Single-residue changes in a nanobody against a bacterial prolyl 4-hydroxylase

The target is the alpha subunit of a bacterial prolyl 4-hydroxylase, or possibly one domain of it.

Target sequence: MNQAIYSKITDALVDDGYIVIENAISKNLSHLLLQDAKIESNFRRAGISNFPALHIDTNRRRDKIHWLDDDGSVRSEFLAFADGLKEYLNKTLFLVLTYYESHYAIYNTGDFYETHVDAFKNSVNRVVTTVYYLNEGWREGDGGELVIYDEHNNFLKKVPPKANTLVVFLSEKFPHEVLPAIKKRYSIAGWFRVDKVA

Starting nanobody, numbered sequentially along the chain: QVQLQESGGGLVQAGGSLRLSCAASGTIDSNSRMGWYRQAPGKEREFVATITNEGIAIYADSVKGRFTISRDNAKNTVYLQMNSLKPEDTAVYYCAVAQITPKPKMYWGQGTQVTVSS

Backbone model:
């Protein structure tokens, strides 16, 4: 169904290891996800480690998150897109992705996330990272950009968090950070994983 | 560069079994995947099975329960045990290696013919 965008993502992962796609899925989907995120009441601060005990360090990251379930809502529509991508990447690149996990993330004014790598030492087999942005009416100067670096920390890309923008990158290869914004910023961060236990 | 050599193809009656092998020469990192595709006459190449260095495997729905992929990391060799073969399994079977780092890259074998007679 989404073969054109899945093929585009696949080619970019092979060629560059990352891609930024504006107008990626649908404006209606991003709008409904934004409304869903605004009414969700169970956000909490994200940890900075991958072990079960929650470890919060607001000097390193300040977002609040809510993990997504396949609940038959608009969340399920987004998760179906991700599932199709998982199947496509497995068939084309042999990635052996066994599942996808994702959460809403909210950054309030001035919140940030310092430079990090998603699949480094303490990450449980994250292979591909996705970020889907929900912010409507985002203007130059509002901040909140995702900054992507290569493995030597050289600048590659600065991505404003505009609605219906999808970012996909190999989790092991790309340090990245979230810069402070002047207003509240909504996104979905997600990871395709391979787990030995599964 | 990685070079791949398949073996074990042939002619077998429906219901029978074959075991394919594929030896890889060259350097294969610990994050590589090894696997199999197949191409039947007049059809596009299709995914069959893939296995990680750690032994996590995925299969196409059409072969689940009948085919088993395994891997000997010391020999850089992947195996495909094909049981309960059907005429629709007739195809050229291609070995493949996918390296993920530094970039995704696929290496392909020359293929080995599997023919399942009715």
């Amino acid at each position: 169904m989404n073969q054109a965008i899945y093929s585009k993502i696949t080619d970019a992962l092979v060629d560059d290891g990352y891609i930024v796609i504006e107008n990626a899925i649908s404006k209606n989907l991003s709008h409904l996800l934004l409304q869903d995120a605004k009414i969700e009441s169970n956000f909490r601060r994200a940890g900075i480690s991958n072990f079960p005990a929650l470890h919060i360090d607001t000097n390193r990251r300040r977002d609040k998150i809510h993990w997504l379930d396949d609940d038959g809502s608009v969340r399920s529509e987004f998760l179906a897109f991700a599932d199709g991508l998982k199947e496509y990447l497995n068939k084309t690149l042999f990635l052996v992705l066994t599942y996808y996990e994702s959460h809403y993330a909210i950054y309030n004014t001035g919140d940030f996330y310092e430079t990090h790598v998603d699949a480094f030492k303490n990450s449980v087999n994250r292979v591909v990272t996705t970020v889907y942005y929900l912010n409507e009416g985002w203007r130059e100067g509002d901040g909140g950009e995702l900054v992507i670096y290569d493995e030597h920390n050289n600048f590659l890309k600065k991505v404003p968090p505009k609605a219906n923008t999808l970012v996909v990158f190999l989790s092991e290869k790309f340090p990245h950070e979230v810069l402070p914004a002047i207003k509240k910023r909504y996104s979905i961060a997600g990871w395709f994983r391979v787990d030995k236990v599964a | 560069q990685v070079q791949l050599q398949e073996s074990g193809g042939g002619l077998v009656q429906a219901g029978g079994s074959l075991r394919l092998s594929c030896a890889a020469s060259g350097t294969i990192d610990s994050n590589s995947r090894m696997g199999w595709y197949r191409q039947a006459p007049g059809k596009e190449r299709e995914f069959v099975a893939t296995i990680t260095n750690e032994g996590i495997a995925i299969y196409a729905d059409s072969v689940k329960g009948r085919f088993t992929i395994s891997r000997d990391n010391a020999k850089n060799t992947v195996y495909l045990q094909m049981n309960s073969l059907k005429p629709e399994d007739t195809a050229v079977y291609y070995c493949a290696v996918a390296q993920i780092t530094p970039k995704p890259k696929m290496y392909w074998g020359q293929g080995t013919q599997v023919t399942v007679s009715s």

All structures and outcomes below are predictions, and none has been measured in a binding experiment.

Round 1. Glycine in place of Thr101, in the nanobody's CDR3, comes out behind the starting design in the prediction. The threonine only grazes the target's Glu172 and Lys173, yet the variant cannot be placed on the target with confidence. Such light contacts do not explain the result, though glycine may loosen the loop. The start remains the working design.

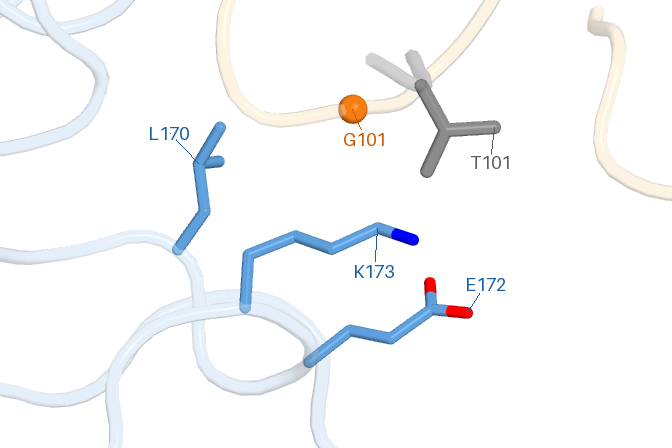
Glycine in place of Thr101 near the target's Leu170, Glu172 and Lys173, with the old side chain gray, the new one orange and target residues blue. Each close-up shows one of several predicted models, with close polar atoms joined by dashes; the text goes by what most predictions agree on, which may be fewer bonds.

Round 2. Glutamate in place of Gly35, in CDR1, gives a poorer predicted binder. The glycine lies just within reach of the target's Phe94, and with glutamate no reliable complex emerges. A long, charged side chain probably fits badly beside that nonpolar ring. Gly35 stays.

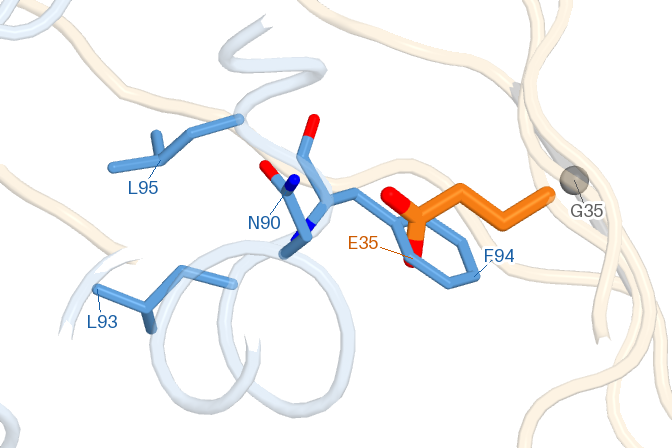
Glutamate in place of Gly35, drawn on the working design's pose, with the target's Asn90, Leu93, Phe94 and Leu95.

Round 3. Leucine in place of Ile100, in CDR3, leaves the prediction about level. Both residues rest against the target's Leu95. They are equal in size and similarly hydrophobic, so the position of the branch seems to matter little. The working design keeps isoleucine.

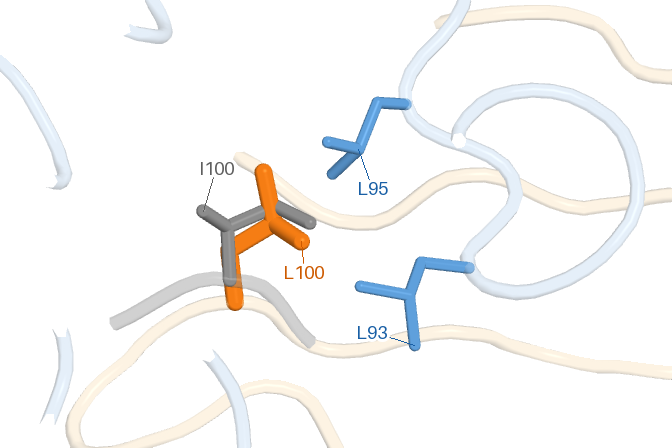
Leucine in place of Ile100, with the target's Leu93 and Leu95.

Round 4. With alanine in place of Arg33, in CDR1, the nanobody comes out behind in the prediction. The arginine hydrogen-bonds to the target's backbone at Phe94 and Leu95 and lies against Phe94 and Val96. A methyl group has neither its reach nor its hydrogen-bond donors, which may be why the variant's placement is uncertain. Arg33 is retained.

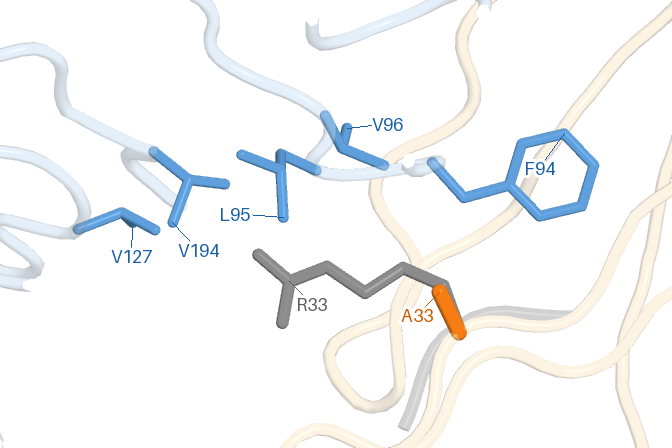
Alanine in place of Arg33, drawn on the working design's pose, with the target's Phe94, Leu95 and Val96.

Round 5. Glutamate in place of Arg33 also makes a poorer predicted binder, again without a dependable position on the target. Glutamate restores some length, but its carboxylate cannot donate hydrogen bonds to backbone carbonyls as arginine can. A long polar side chain is apparently not enough, and the change is dropped.

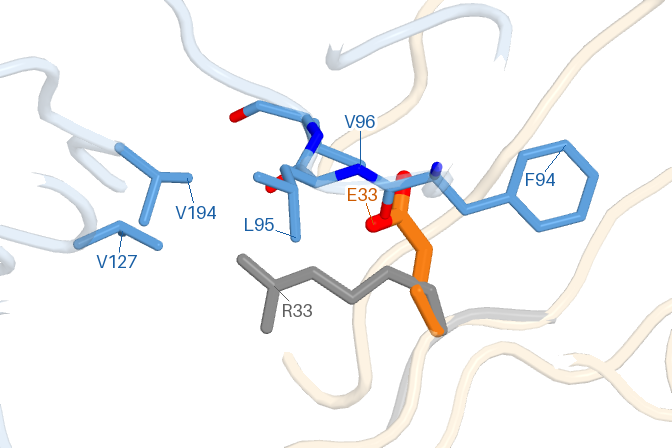
Glutamate in place of Arg33, drawn on the working design's pose, with the target's Phe94, Leu95 and Val96.

Round 6. Arginine in place of Lys103, in CDR3, yields a better predicted binder. The lysine touches the target's Asp15 and hydrogen-bonds to its backbone. Arginine preserves both interactions and extends across Val14 and Asp16, although the nanobody's Ile56 loses touch with the target's Val194. The broader guanidinium group plausibly covers this acidic patch more fully. Arg103 enters the working design.

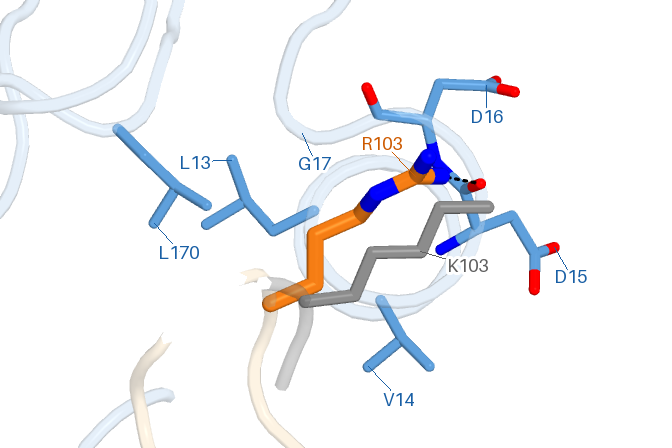
Arginine in place of Lys103, with the target's Val14, Asp15 and Asp16.

Round 7. Tyrosine in place of Ile58, in CDR2, comes out far behind in the prediction. The isoleucine fits against the target's Asn90 and Val96, whereas the tyrosine variant has no convincing bound arrangement. The rigid ring is probably too large for this spot. Ile58 stays.

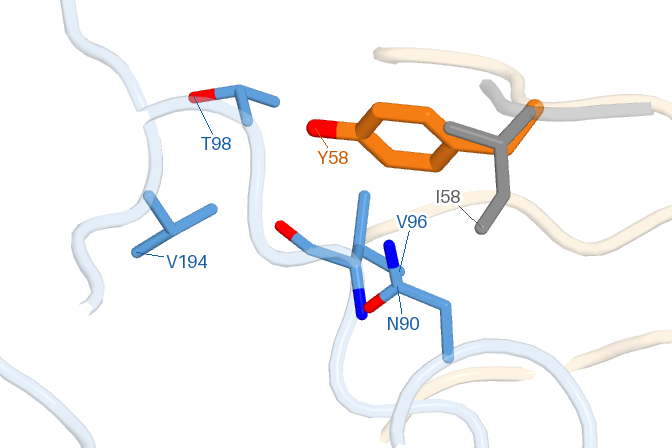
Tyrosine in place of Ile58, drawn on the working design's pose, with the target's Asn90, Val96 and Thr98.

Round 8. Histidine in place of Arg103 is a poorer predicted binder. It gives up arginine's contacts with the target's Asp15, but hydrogen-bonds to the backbone of Val14 and Asp16 and to Lys173. The backbone of the nanobody's Pro102 also bonds to Lys173. These new bonds evidently do not compensate, perhaps because a shorter, mostly neutral side chain suits the aspartates less well. Arg103 is kept.

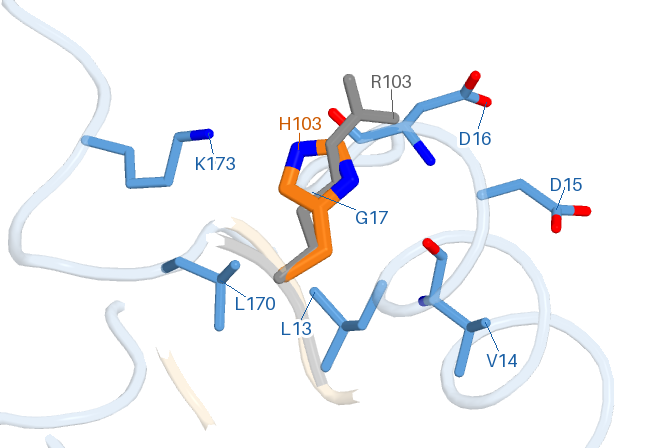
Histidine in place of Arg103, with the target's Val14, Asp15, Asp16 and Lys173.

Round 9. Valine in place of Met106, in CDR3, makes little difference to the prediction. Like methionine, it nestles against the target's Leu93 and Phe94. Elsewhere, the nanobody's Arg33 gains contact with the target's Leu95, and Ile56 regains Val194. A smaller hydrophobic residue appears sufficient, but Met106 remains in the working design.

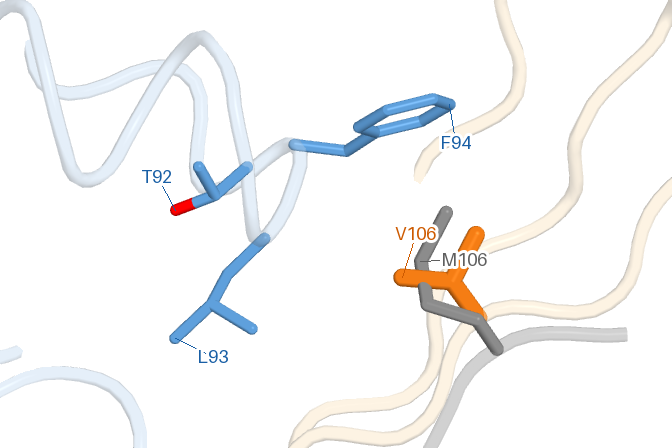
Valine in place of Met106, with the target's Thr92, Leu93 and Phe94.

Round 10. With valine in place of Pro104, in CDR3, the nanobody comes out far ahead in the prediction. The proline sits against the target's Val14, Leu93 and Leu170. Valine loses Val14, keeps both leucines and forms a backbone-to-backbone hydrogen bond with the target's Leu13. Proline lacks a backbone NH, so supplying one while staying hydrophobic is a likely source of the gain. The nanobody's Arg33, Ile56 and Ile100 also pick up the target's Leu95, Val194 and Leu170, respectively. Val104 joins Arg103 in the working design.

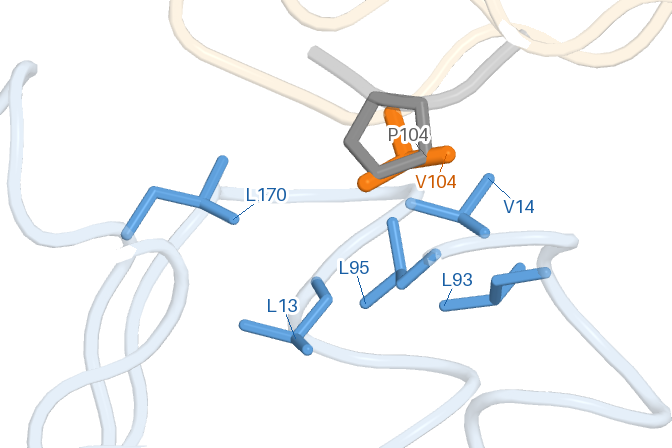
Valine in place of Pro104, with the target's Leu13, Val14, Leu93 and Leu170.

Round 11. Phenylalanine in place of Ile100 comes out behind in the prediction. Isoleucine now touches both Leu95 and Leu170 of the target, while the ring meets only Leu95. The nanobody's Arg33 also loses packing against Leu95, and Ile56 against the target's Asp195. Since leucine was tolerated earlier, the ring's bulk or shape is the likely difficulty. Ile100 stays.

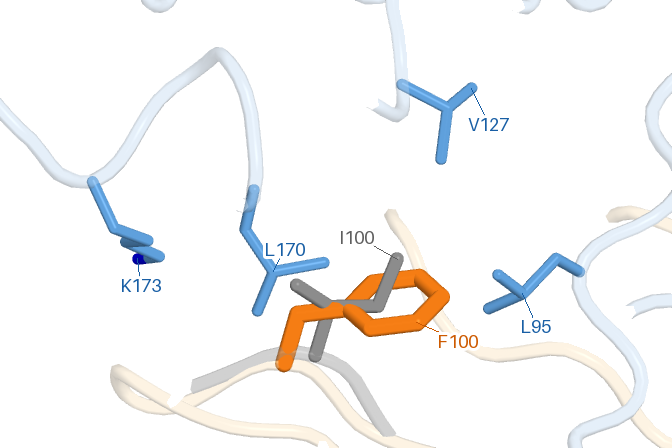
Phenylalanine in place of Ile100, with the target's Leu95, Val127 and Leu170.

Round 12. Threonine in place of Ile56, in CDR2, is about as good a predicted binder as the working design. Isoleucine lies along the target's Val194, Asp195 and Lys196. Threonine instead touches Val96 and Val194 and hydrogen-bonds to the backbone of Asp195. The new bond may offset the smaller nonpolar surface. The change is not adopted.

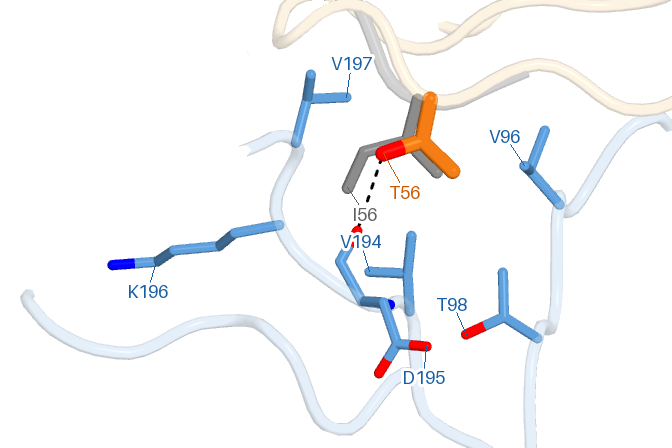
Threonine in place of Ile56, with the target's Val96, Val194, Asp195 and Lys196.

Round 13. Asparagine in place of Met106 produces a much poorer predicted binder. It still meets the target's Phe94 but no longer Leu93. In the nanobody's framework, Tyr37 loses its hydrogen bond to the target's Thr92 backbone, and Phe47 comes away from Phe94 as Trp108 moves against it. Because valine was tolerated, a polar amide on this hydrophobic patch is a likelier cause than lost length. Met106 is retained.

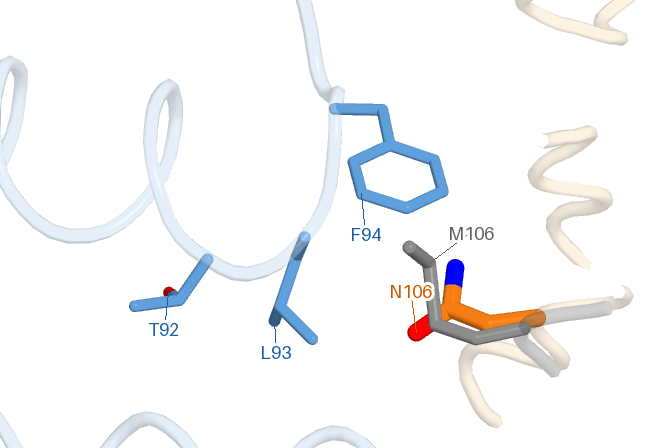
Asparagine in place of Met106, with the target's Thr92, Leu93 and Phe94.

Round 14. Valine in place of Gly35 falls far behind in the prediction. Like glycine, it only brushes the target's Phe94, but the surrounding interface shifts. The nanobody's Tyr37 loses its hydrogen bonds to the target's backbone at Lys91 and Thr92, and Phe47 leaves Lys91, while Thr101 and Trp108 gain contact with the target's Lys173 and Phe94, respectively. Together with the glutamate result, this suggests little room for a side chain, whether charged or nonpolar. Gly35 stays.

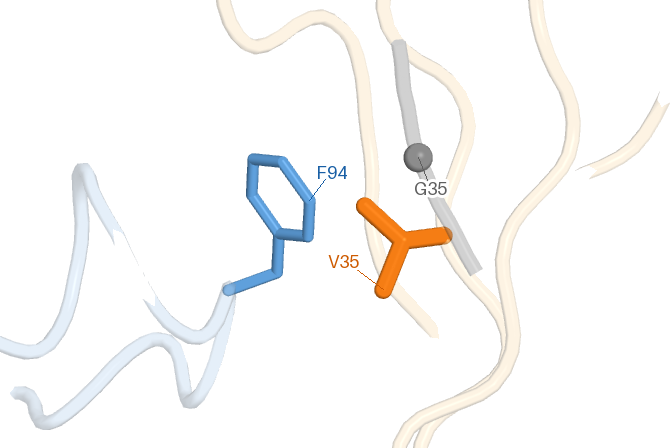
Valine in place of Gly35, with the target's Phe94.

Round 15. Glycine in place of Arg33 gives a far poorer predicted binder. Arginine's packing against the target's Phe94 and Leu95 and its hydrogen bond to the Leu95 backbone give way to a backbone-to-backbone bond with Phe94. The nanobody's Asn31 also loses its hydrogen bond to the target's Glu172. As with alanine and glutamate, arginine's combination of reach and donor groups seems to be missed. Arg33 remains.

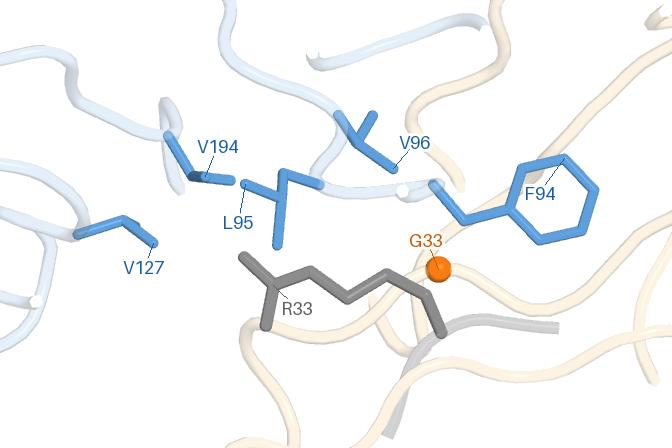
Glycine in place of Arg33, with the target's Phe94, Leu95 and Val96.

Round 16. Glycine in place of Thr101, now alongside Arg103 and Val104, comes out ahead in the prediction. Both threonine and glycine merely skim the target's Leu170 and Lys173, and the nanobody's Ile100 loses its packing against Leu170, so the contacts do not account for the gain. The reversal from round 1 suggests that glycine's flexibility suits the altered CDR3 but not the original loop. Gly101 is carried forward.

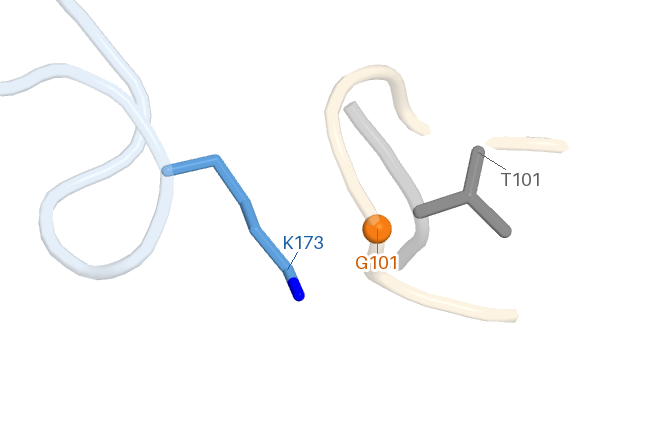
Glycine in place of Thr101, with the target's Lys173.

Round 17. Isoleucine in place of Thr50, in CDR2, is a much poorer predicted binder. Both residues press against the target's Phe94 and Val96, so the contacts offer no clear explanation. The larger side chain may crowd the site, or the threonine hydroxyl may help organize the nanobody's own surface. Thr50 is kept.

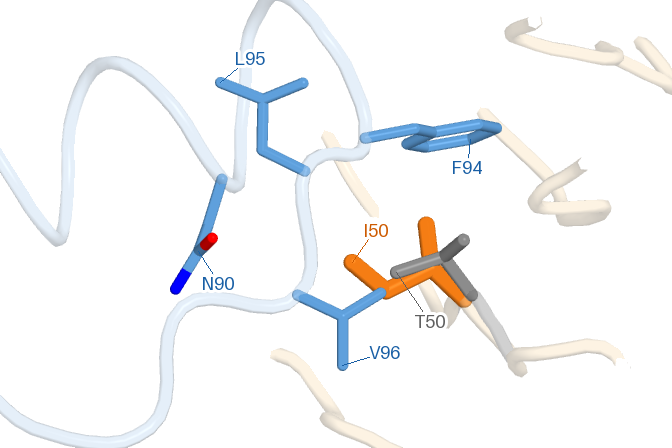
Isoleucine in place of Thr50, with the target's Phe94, Leu95 and Val96.

Round 18. With valine in place of Ile56, the prediction is essentially unchanged. Valine keeps contact with the target's Val194 and trades Asp195 for Val96. As with threonine, a smaller branched residue seems to find equivalent contacts. The working design keeps Ile56.

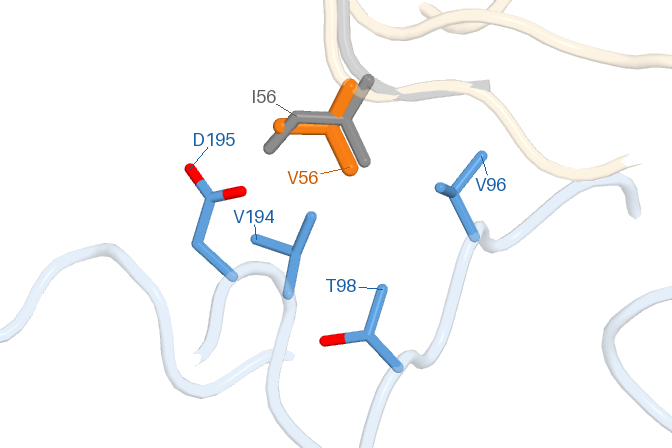
Valine in place of Ile56, with the target's Val96, Val194 and Asp195.

The best design overall dates from round 16 and carries Gly101, Arg103 and Val104, all in CDR3. It is a far better predicted binder than the start, and its interface is modelled with confidence.

Final nanobody: QVQLQESGGGLVQAGGSLRLSCAASGTIDSNSRMGWYRQAPGKEREFVATITNEGIAIYADSVKGRFTISRDNAKNTVYLQMNSLKPEDTAVYYCAVAQIGPRVKMYWGQGTQVTVSS

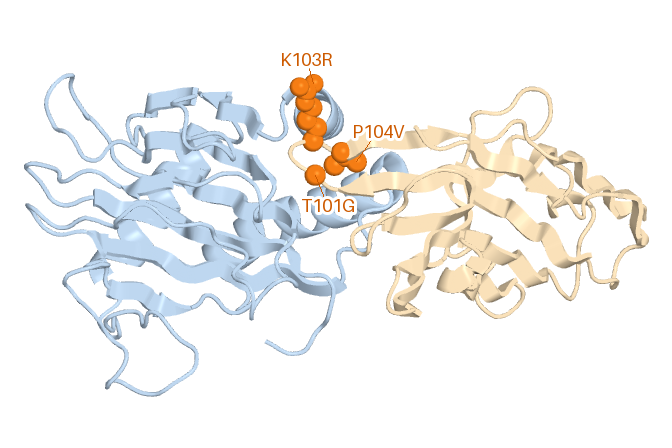
The whole final complex, with the target pale blue, the nanobody pale orange and the changed positions 101, 103 and 104 as orange spheres.

The predictions favor a binder that fits closely around the target's hydrophobic stretch from Leu93 to Val96, especially Phe94, and hydrogen-bonds to the backbone nearby. On the nanobody, this means arginine at 33, glycine at 35, threonine at 50 and isoleucine at 58, supported by the framework's Tyr37 and Phe47. Positions 100 and 106 suit nonpolar, non-aromatic side chains, with some freedom of shape.

In CDR3, the predictions also favor arginine at 103, facing the target's Asp15 and Asp16, and valine at 104, which touches target leucines while bonding to the Leu13 backbone. Glycine at 101 is favored only in the loop that already carries those changes. Position 56 accepts isoleucine, valine or threonine. The changes to avoid, on these predictions, are removal of Arg33, added bulk at 35 or 50, aromatic rings at 58 or 100, histidine at 103 and a polar residue such as asparagine at 106.